The target is a dipeptidylpeptidase IV N-terminal domain-containing protein from an unclassified Spirochaetota bacterium, possibly just one domain of it: MELDHPIYRNNEDSSAEREPVFSPDGSKCAFRYRDNGIWYVNVGDEVFGGYDWVQTPRFSDDSESFGFIYKKDGLTYLNINGKIFGGYQHFAFRFVETHRVVMVYEHEGDIYIDEL

The starting design is a 66-residue minibinder: SRYIIDFPSEEEKEAGKVILRVLQELGWTLETLDEVIFQISKALKDMSDARARRILNKILDVLKNQ

The predicted pose of the binder on its target:
């Protein structure tokens, strides 16, 4: 059966693969995937999710940390190594140097910059 | 520690929110930098003032120096 219709979504099950991202040392693999319209992230052996949307995860340059932005119930969060930050309108982050995290986010009409 | 970004006008603050949304959607990495700059320039070109350009340059300096 040929499925050429872009809105046909019943192939969203957990068997659908996303392009993996590898830690710089090659020891870990991470990827996002969608199952029944719900987003998840795998990082090594760990699964995170139940999200409305999730960014492709990234690793720090020292391979020791992972991070990704996700949306849940109208708010945006950052997951760094399993620790959750946010409930903000918009949220971006970057690994700097080998492991430091810079965050920029919108909260209550203002924009903040912060580091972990 | 946490710092609030002090904008001189509401127009510049709103441009900052557009920039943040682009960073969120595309990712804030060296690999995304060219596309981020393109999307920011496109959005701020529609607003077209020197203040919006100053905010863009301030944010782009942070991206380049990270």
């Amino acid at each position: 059966m040929e499925l050429d219709h872009p809105i046909y979504r019943n192939n969203e099950d957990s068997s659908a693969e996303r392009e993996p991202v590898f830690s710089p040392d090659g020891s870990k693999c991470a990827f996002r995937y969608r199952d029944n319209g719900i987003w998840y992230v795998n990082v090594g052996d760990e699964v995170f999710g139940g999200y409305d949307w999730v960014q492709t995860p990234r690793f720090s340059d020292d391979s020791e940390s992972f991070g990704f932005i996700y949306k849940k119930d109208g708010l945006t969060y950052l997951n760094i190594n399993g620790k959750i930050f946010g409930g903000y309108q918009h949220f971006a982050f970057r690994f700097v140097e080998t492991h430091r995290v810079v965050m920029v986010y919108e909260h209550e009409g203002d924009i903040y910059i912060d580091e972990l | 520690s946490r710092y609030i970004i002090d904008f001189p006008s509401e127009e510049e603050k709103e441009a900052g929110k557009v920039i943040l949304r682009v960073l969120q959607e595309l990712g804030w990495t060296l690999e995304t930098l060219d596309e981020v700059i393109f999307q920011i320039s496109k959005a701020l070109k529609d607003m077209s003032d020197a203040r919006a350009r100053r905010i863009l340059n301030k944010i782009l300096d942070v991206l380049k120096n990270q």

The site is mostly β-strand. The binder's N-terminal segment pairs with the backbone of target I111 and I113, while its first helix lies across target H90, V104 and E106 and reaches K71. Nothing here is measured; every structure and effect is a prediction.

## Positions 2, 17, 21 and 27

Do R2M, K17M, R21Q and G27D qualify as an improvement? R2 lies against target Y112 and D114, K17 forms a salt bridge with target E106, R21 rests on target H90, and G27 grazes the surface.

They don't; predicted binding falls sharply, with no reliable placement of the binder. Stripping three positive charges beside an acidic patch may be responsible.

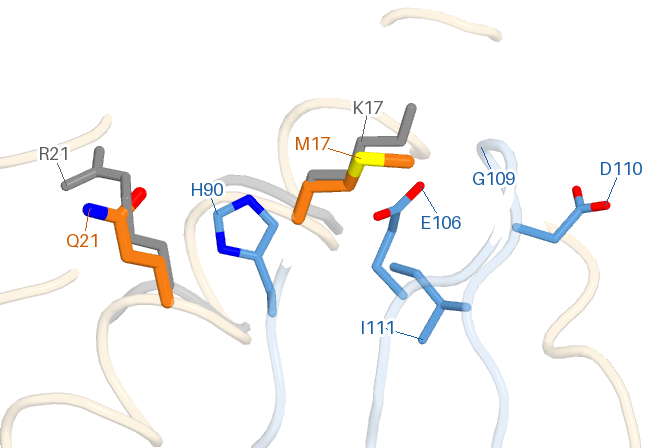
K17M and R21Q near target H90, E106 and I111, with old side chains gray, new ones orange and target residues blue. These views use one predicted model apiece and draw its polar contacts as dashes; a bond that most other predictions lack is treated as absent in the text.

## Positions 5, 6, 19 and 41

What are I5M, D6E, I19V and S41T likely to do? I5 pairs with and leans on target I111; the others make no lasting target contact.

Likely enhance binding, and all four enter the working design. M5 keeps the pairing and also reaches target I113, while binder V62 and L63 settle against target V104. Methionine's reach plausibly helps, though the edits aren't tested separately.

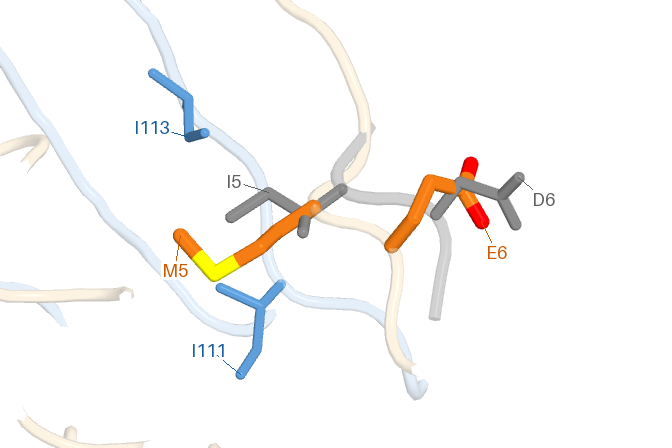
I5M and D6E beside target I111 and I113.

## Positions 17 and 38

Do K17R and F38W favour binding? K17 lies along target E106, G109 and I111, hydrogen-bonding to the G109 backbone. F38 is off the interface.

They are predicted to disfavour it. R17 keeps the hydrogen bond and adds a salt bridge to E106, but stops packing against G109. Arginine's broader tip may fit less well, or W38 may disturb the binder.

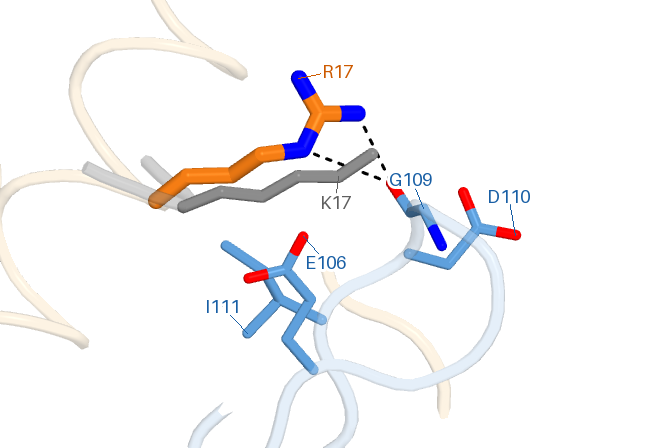
K17R among target E106, G109, D110 and I111.

## Positions 2 and 24

Do R2I and Q24R earn a place? R2 sits against target Y112 and D114, and Q24 hydrogen-bonds to the backbone of target F91.

They don't; predicted binding drops steeply, and the docking becomes uncertain. Glutamine's neutral amide suits an exposed strand edge, where a longer, charged arginine may not fit.

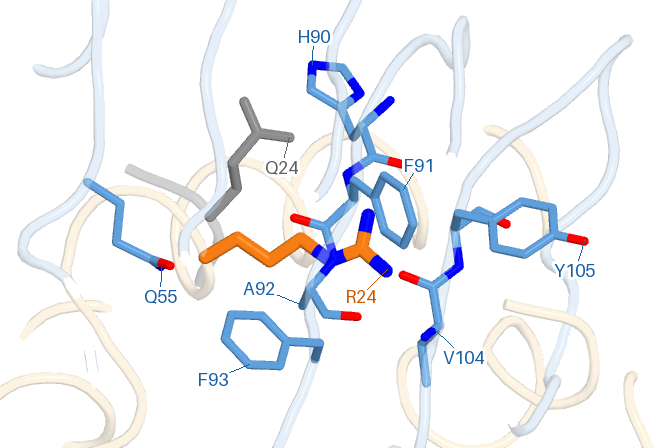
Q24R laid onto the earlier pose, near target H90, F91 and A92.

## Positions 5, 7, 24 and 63

What should we expect from M5Y, F7Y, Q24H and L63M? M5 and F7 cover target I111, Q24 bonds to target F91, and L63 nestles against target A92, F93, R94 and V104.

A large predicted loss, with no dependable pose. The tyrosines may crowd a greasy patch, and histidine may lack glutamine's reach.

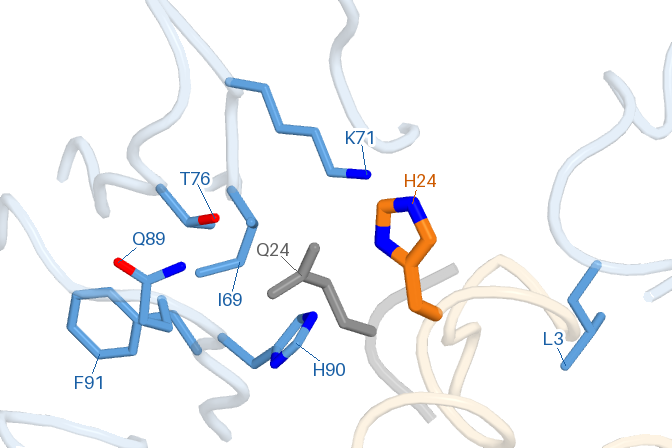
Q24H laid onto the earlier pose, near target T76, H90 and F91.

## Positions 1, 17, 20 and 21

Do S1D, K17E, L20F and R21D help or hinder? S1 brushes target I113 and D114, K17 lies along target E106, L20 sits between target H90 and V104, and R21 also touches H90.

They hinder predicted binding severely, leaving no convincing complex. The added acids could repel target E106, D110 and D114, and phenylalanine could overfill leucine's space.

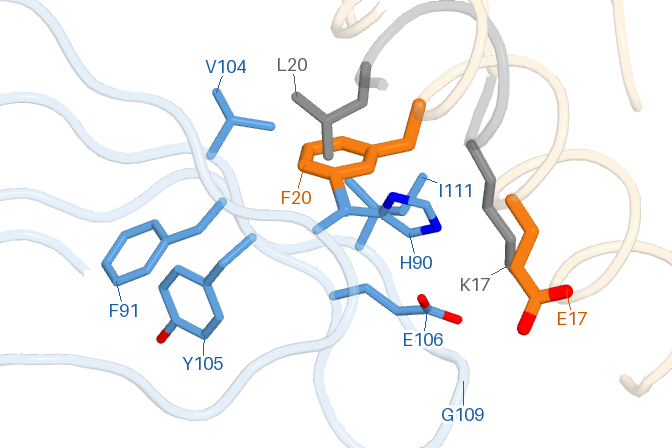
L20F and K17E near target H90, V104 and E106.

## Positions 7 and 17

Do F7M and K17Y count as a gain? Both old residues touch target I111, and K17 also bonds to the backbone of target G109.

They don't; predicted binding goes far down, and the binder finds no clear position. A rigid ring probably cannot copy lysine's slender reach, though losing F7 may also matter.

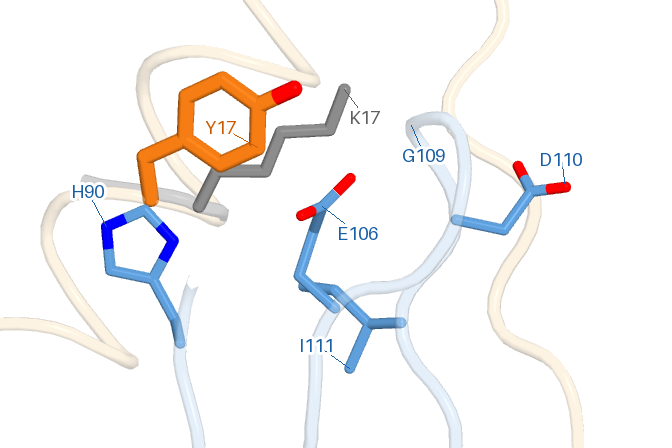
K17Y near target E106, G109 and I111.

## Positions 13 and 66

What are K13G and Q66G likely to do? K13 forms a salt bridge with target D110, and Q66 touches target V96.

Likely nothing much to binding, and neither is kept. Both glycines merely skim the target. The D110 bridge seems dispensable, perhaps because water competes with such ion pairs.

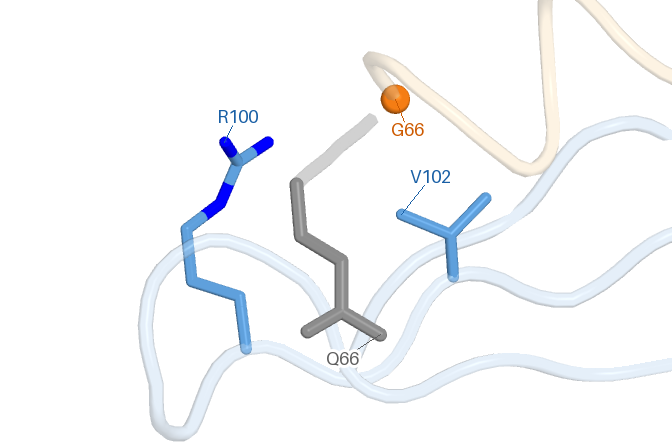
Q66G near target R100 and V102, with the old binder laid onto the new pose.

## Positions 3 and 7

Do Y3N and F7Y favour binding? Y3 pairs with and rests on target I113, while F7 rests on target I111.

They strongly disfavour it in the prediction, which yields no trustworthy pose. Both edits bring more polar groups beside isoleucines, and asparagine is also a poorer strand former than tyrosine.

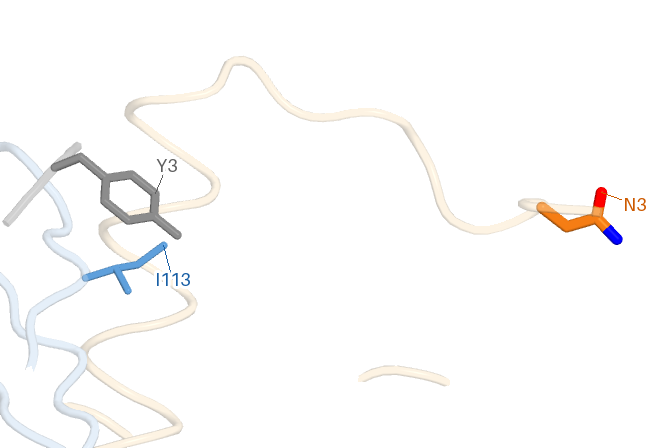
Y3N laid onto the earlier pose, beside target I113.

## Positions 25 and 52

Do E25D and A52V make the cut? E25 forms a salt bridge with target K71; A52, in the third helix, has no stable target contact.

They do; predicted binding goes up, and both join the working design. D25 keeps the bridge, and V52 stays off the interface. A shorter acid may lose less freedom on binding, but the contacts don't settle the cause.

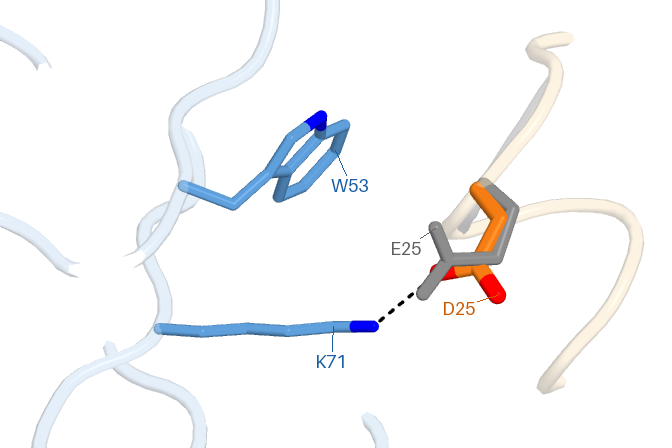
E25D near target W53 and K71.

## Positions 17 and 25

What are K17Q and D25N likely to do? K17 bonds to the backbone of target G109, and D25 pairs with target K71.

Likely diminish binding greatly. Q17 hydrogen-bonds to target E106 but lets go of G109, while N25 loses the salt bridge and only grazes target W53. Neutral amides seem poor substitutes for at least one of these charges.

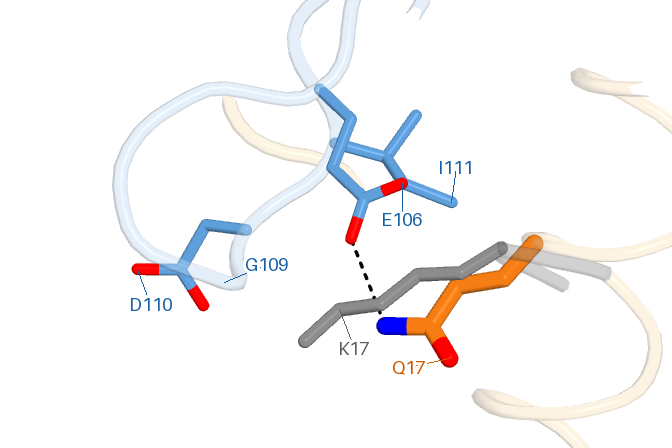
K17Q near target E106, G109 and I111.

## Positions 23 and 66

Do L23I and Q66F work for or against binding? Neither old residue holds a target contact in the working design.

They are predicted to favour it, and both are carried forward. The new side chains make no lasting target contact either, so the interface doesn't explain the gain.

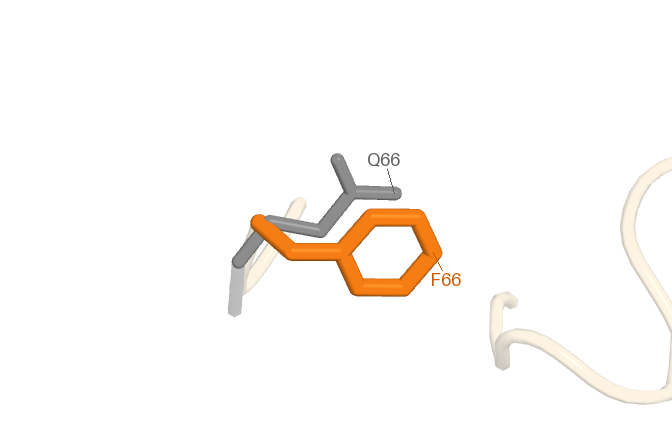
Q66F, with no target residue close enough to be drawn.

## Positions 8 and 12

Are P8A and E12D worth keeping? Both old residues lie off the interface, between the paired segment and the start of the first helix.

They aren't; predicted binding falls a long way. The new residues also stay clear of the target, but the binder shifts, K17 leaves target G109, and K13 leaves target D110. Proline's rigidity or glutamate's greater helix preference may have held this junction in shape.

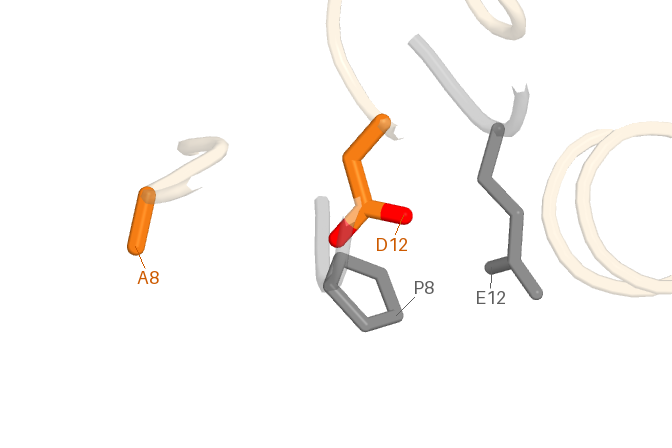
P8A and E12D, with the old binder laid onto the new pose and no target residue close enough to be drawn.

## Positions 2, 5, 35 and 64

What would R2F, M5H, E35D and K64G do? R2 rests on target Y112 and D114, M5 pairs with target I111, E35 brushes target P6, and K64 has a backbone hydrogen bond with target R94.

Likely weaken binding a great deal. F2 makes only a backbone hydrogen bond with D114, H5 loses both pairing and packing, and G64 loses its bond. The paired segment appears to loosen, perhaps because histidine suits the isoleucines poorly.

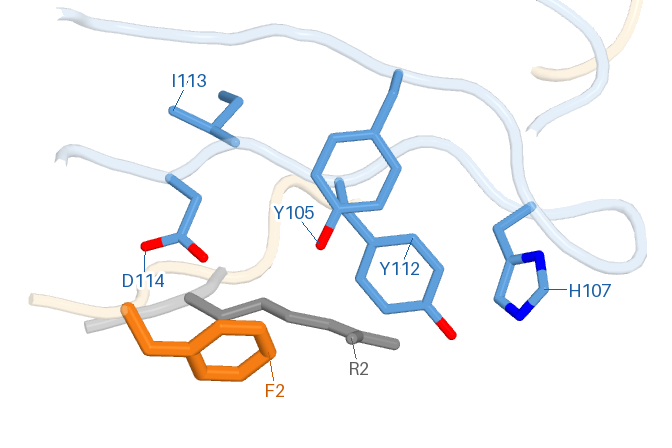
R2F near target Y112, I113 and D114.

## Positions 5, 17, 20 and 61

Do M5D, K17N, L20F and D61Q favour binding? M5 covers target I111 and I113, K17 reaches target G109, L20 sits against target H90 and V104, and D61 just meets target R94.

They heavily disfavour predicted binding, and no firm pose emerges. Aspartate puts charge on a hydrophobic patch, asparagine may fall short of G109, and phenylalanine may again be too bulky.

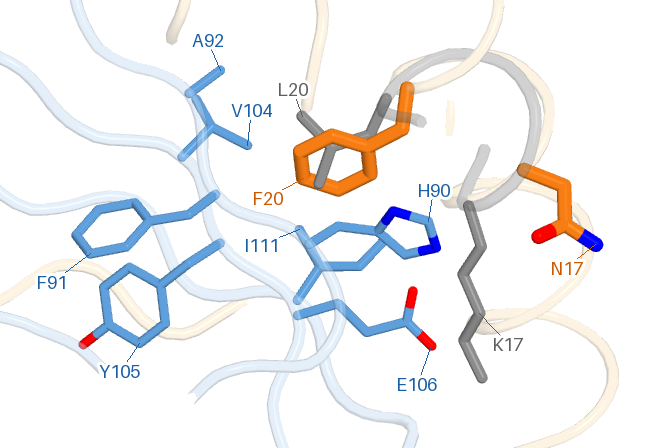
L20F and K17N near target H90, V104 and E106.

## Positions 20, 35, 39 and 63

Do L20Y, E35R, Q39I and L63F qualify as an improvement? L20 and L63 both press on target V104, while E35 and Q39 skim target P6.

They don't; predicted binding plunges, with the binder's placement unresolved. Aromatic rings may be too large for the spaces these leucines fill.

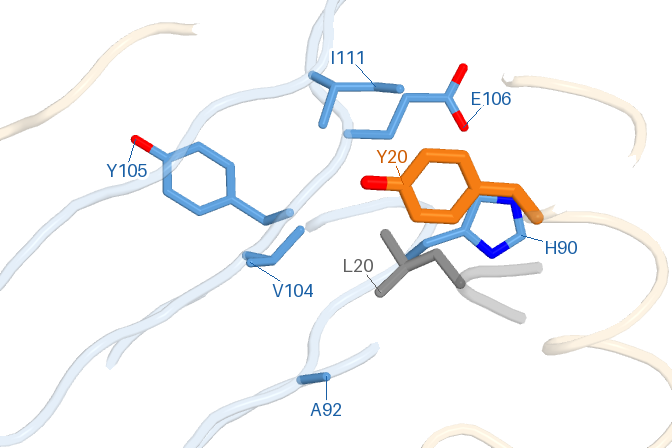
L20Y near target H90, V104 and Y105.

## Positions 2, 24, 25 and 64

What are R2F, Q24I, D25L and K64W likely to do? R2 lies on target Y112 and D114, Q24 hydrogen-bonds to target T76 and F91, D25 engages target Y8 and K71, and K64 bonds through its backbone to target R94.

Likely diminish binding sharply, with no credible docking. Hydrophobic side chains at 24 and 25 cannot replace those hydrogen bonds or the salt bridge, which plausibly contributes.

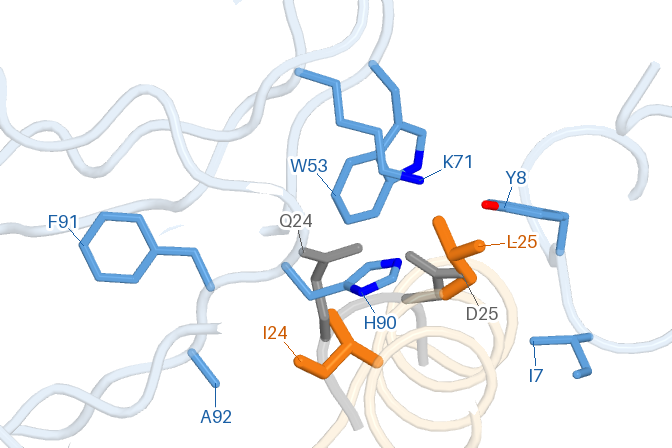
Q24I and D25L laid onto the earlier pose, near target Y8, K71 and F91.

## What this target wants

The best design carries I5M, D6E, I19V, L23I, E25D, S41T, A52V and Q66F. It is predicted to bind far better than the start, with a confidently modelled interface: SRYIMEFPSEEEKEAGKVVLRVIQDLGWTLETLDEVIFQITKALKDMSDARVRRILNKILDVLKNF

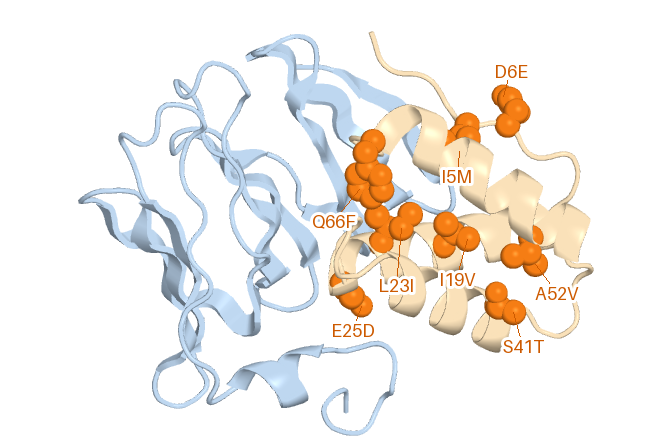
The final complex, with the target pale blue, the binder pale orange and side chains that differ from the start as orange spheres.

Since the edits come in groups, single-position preferences are inferences. The predictions favour an N-terminal strand that pairs with target I111 and I113 and covers them with largely nonpolar side chains: Y3, M5 and F7. Beside it, R2 lies on target Y112 and D114, and P8 and E12 appear to support the junction with the helix.

Along that helix, they favour lysine at 17 for target E106 and G109, leucine at 20 against target H90 and V104, glutamine at 24 for the target F91 backbone, and an acid at 25 for target K71. Near the C-terminus, V62 and L63 add hydrophobic cover over target V104. K13 and its salt bridge look optional.

The predictions argue against aromatic rings in place of those leucines, polar or charged groups on the isoleucine patch, added acids near target E106 and D110, and hydrophobic replacements for Q24 and D25. Every design that replaces K17 fares worse, even the one with arginine.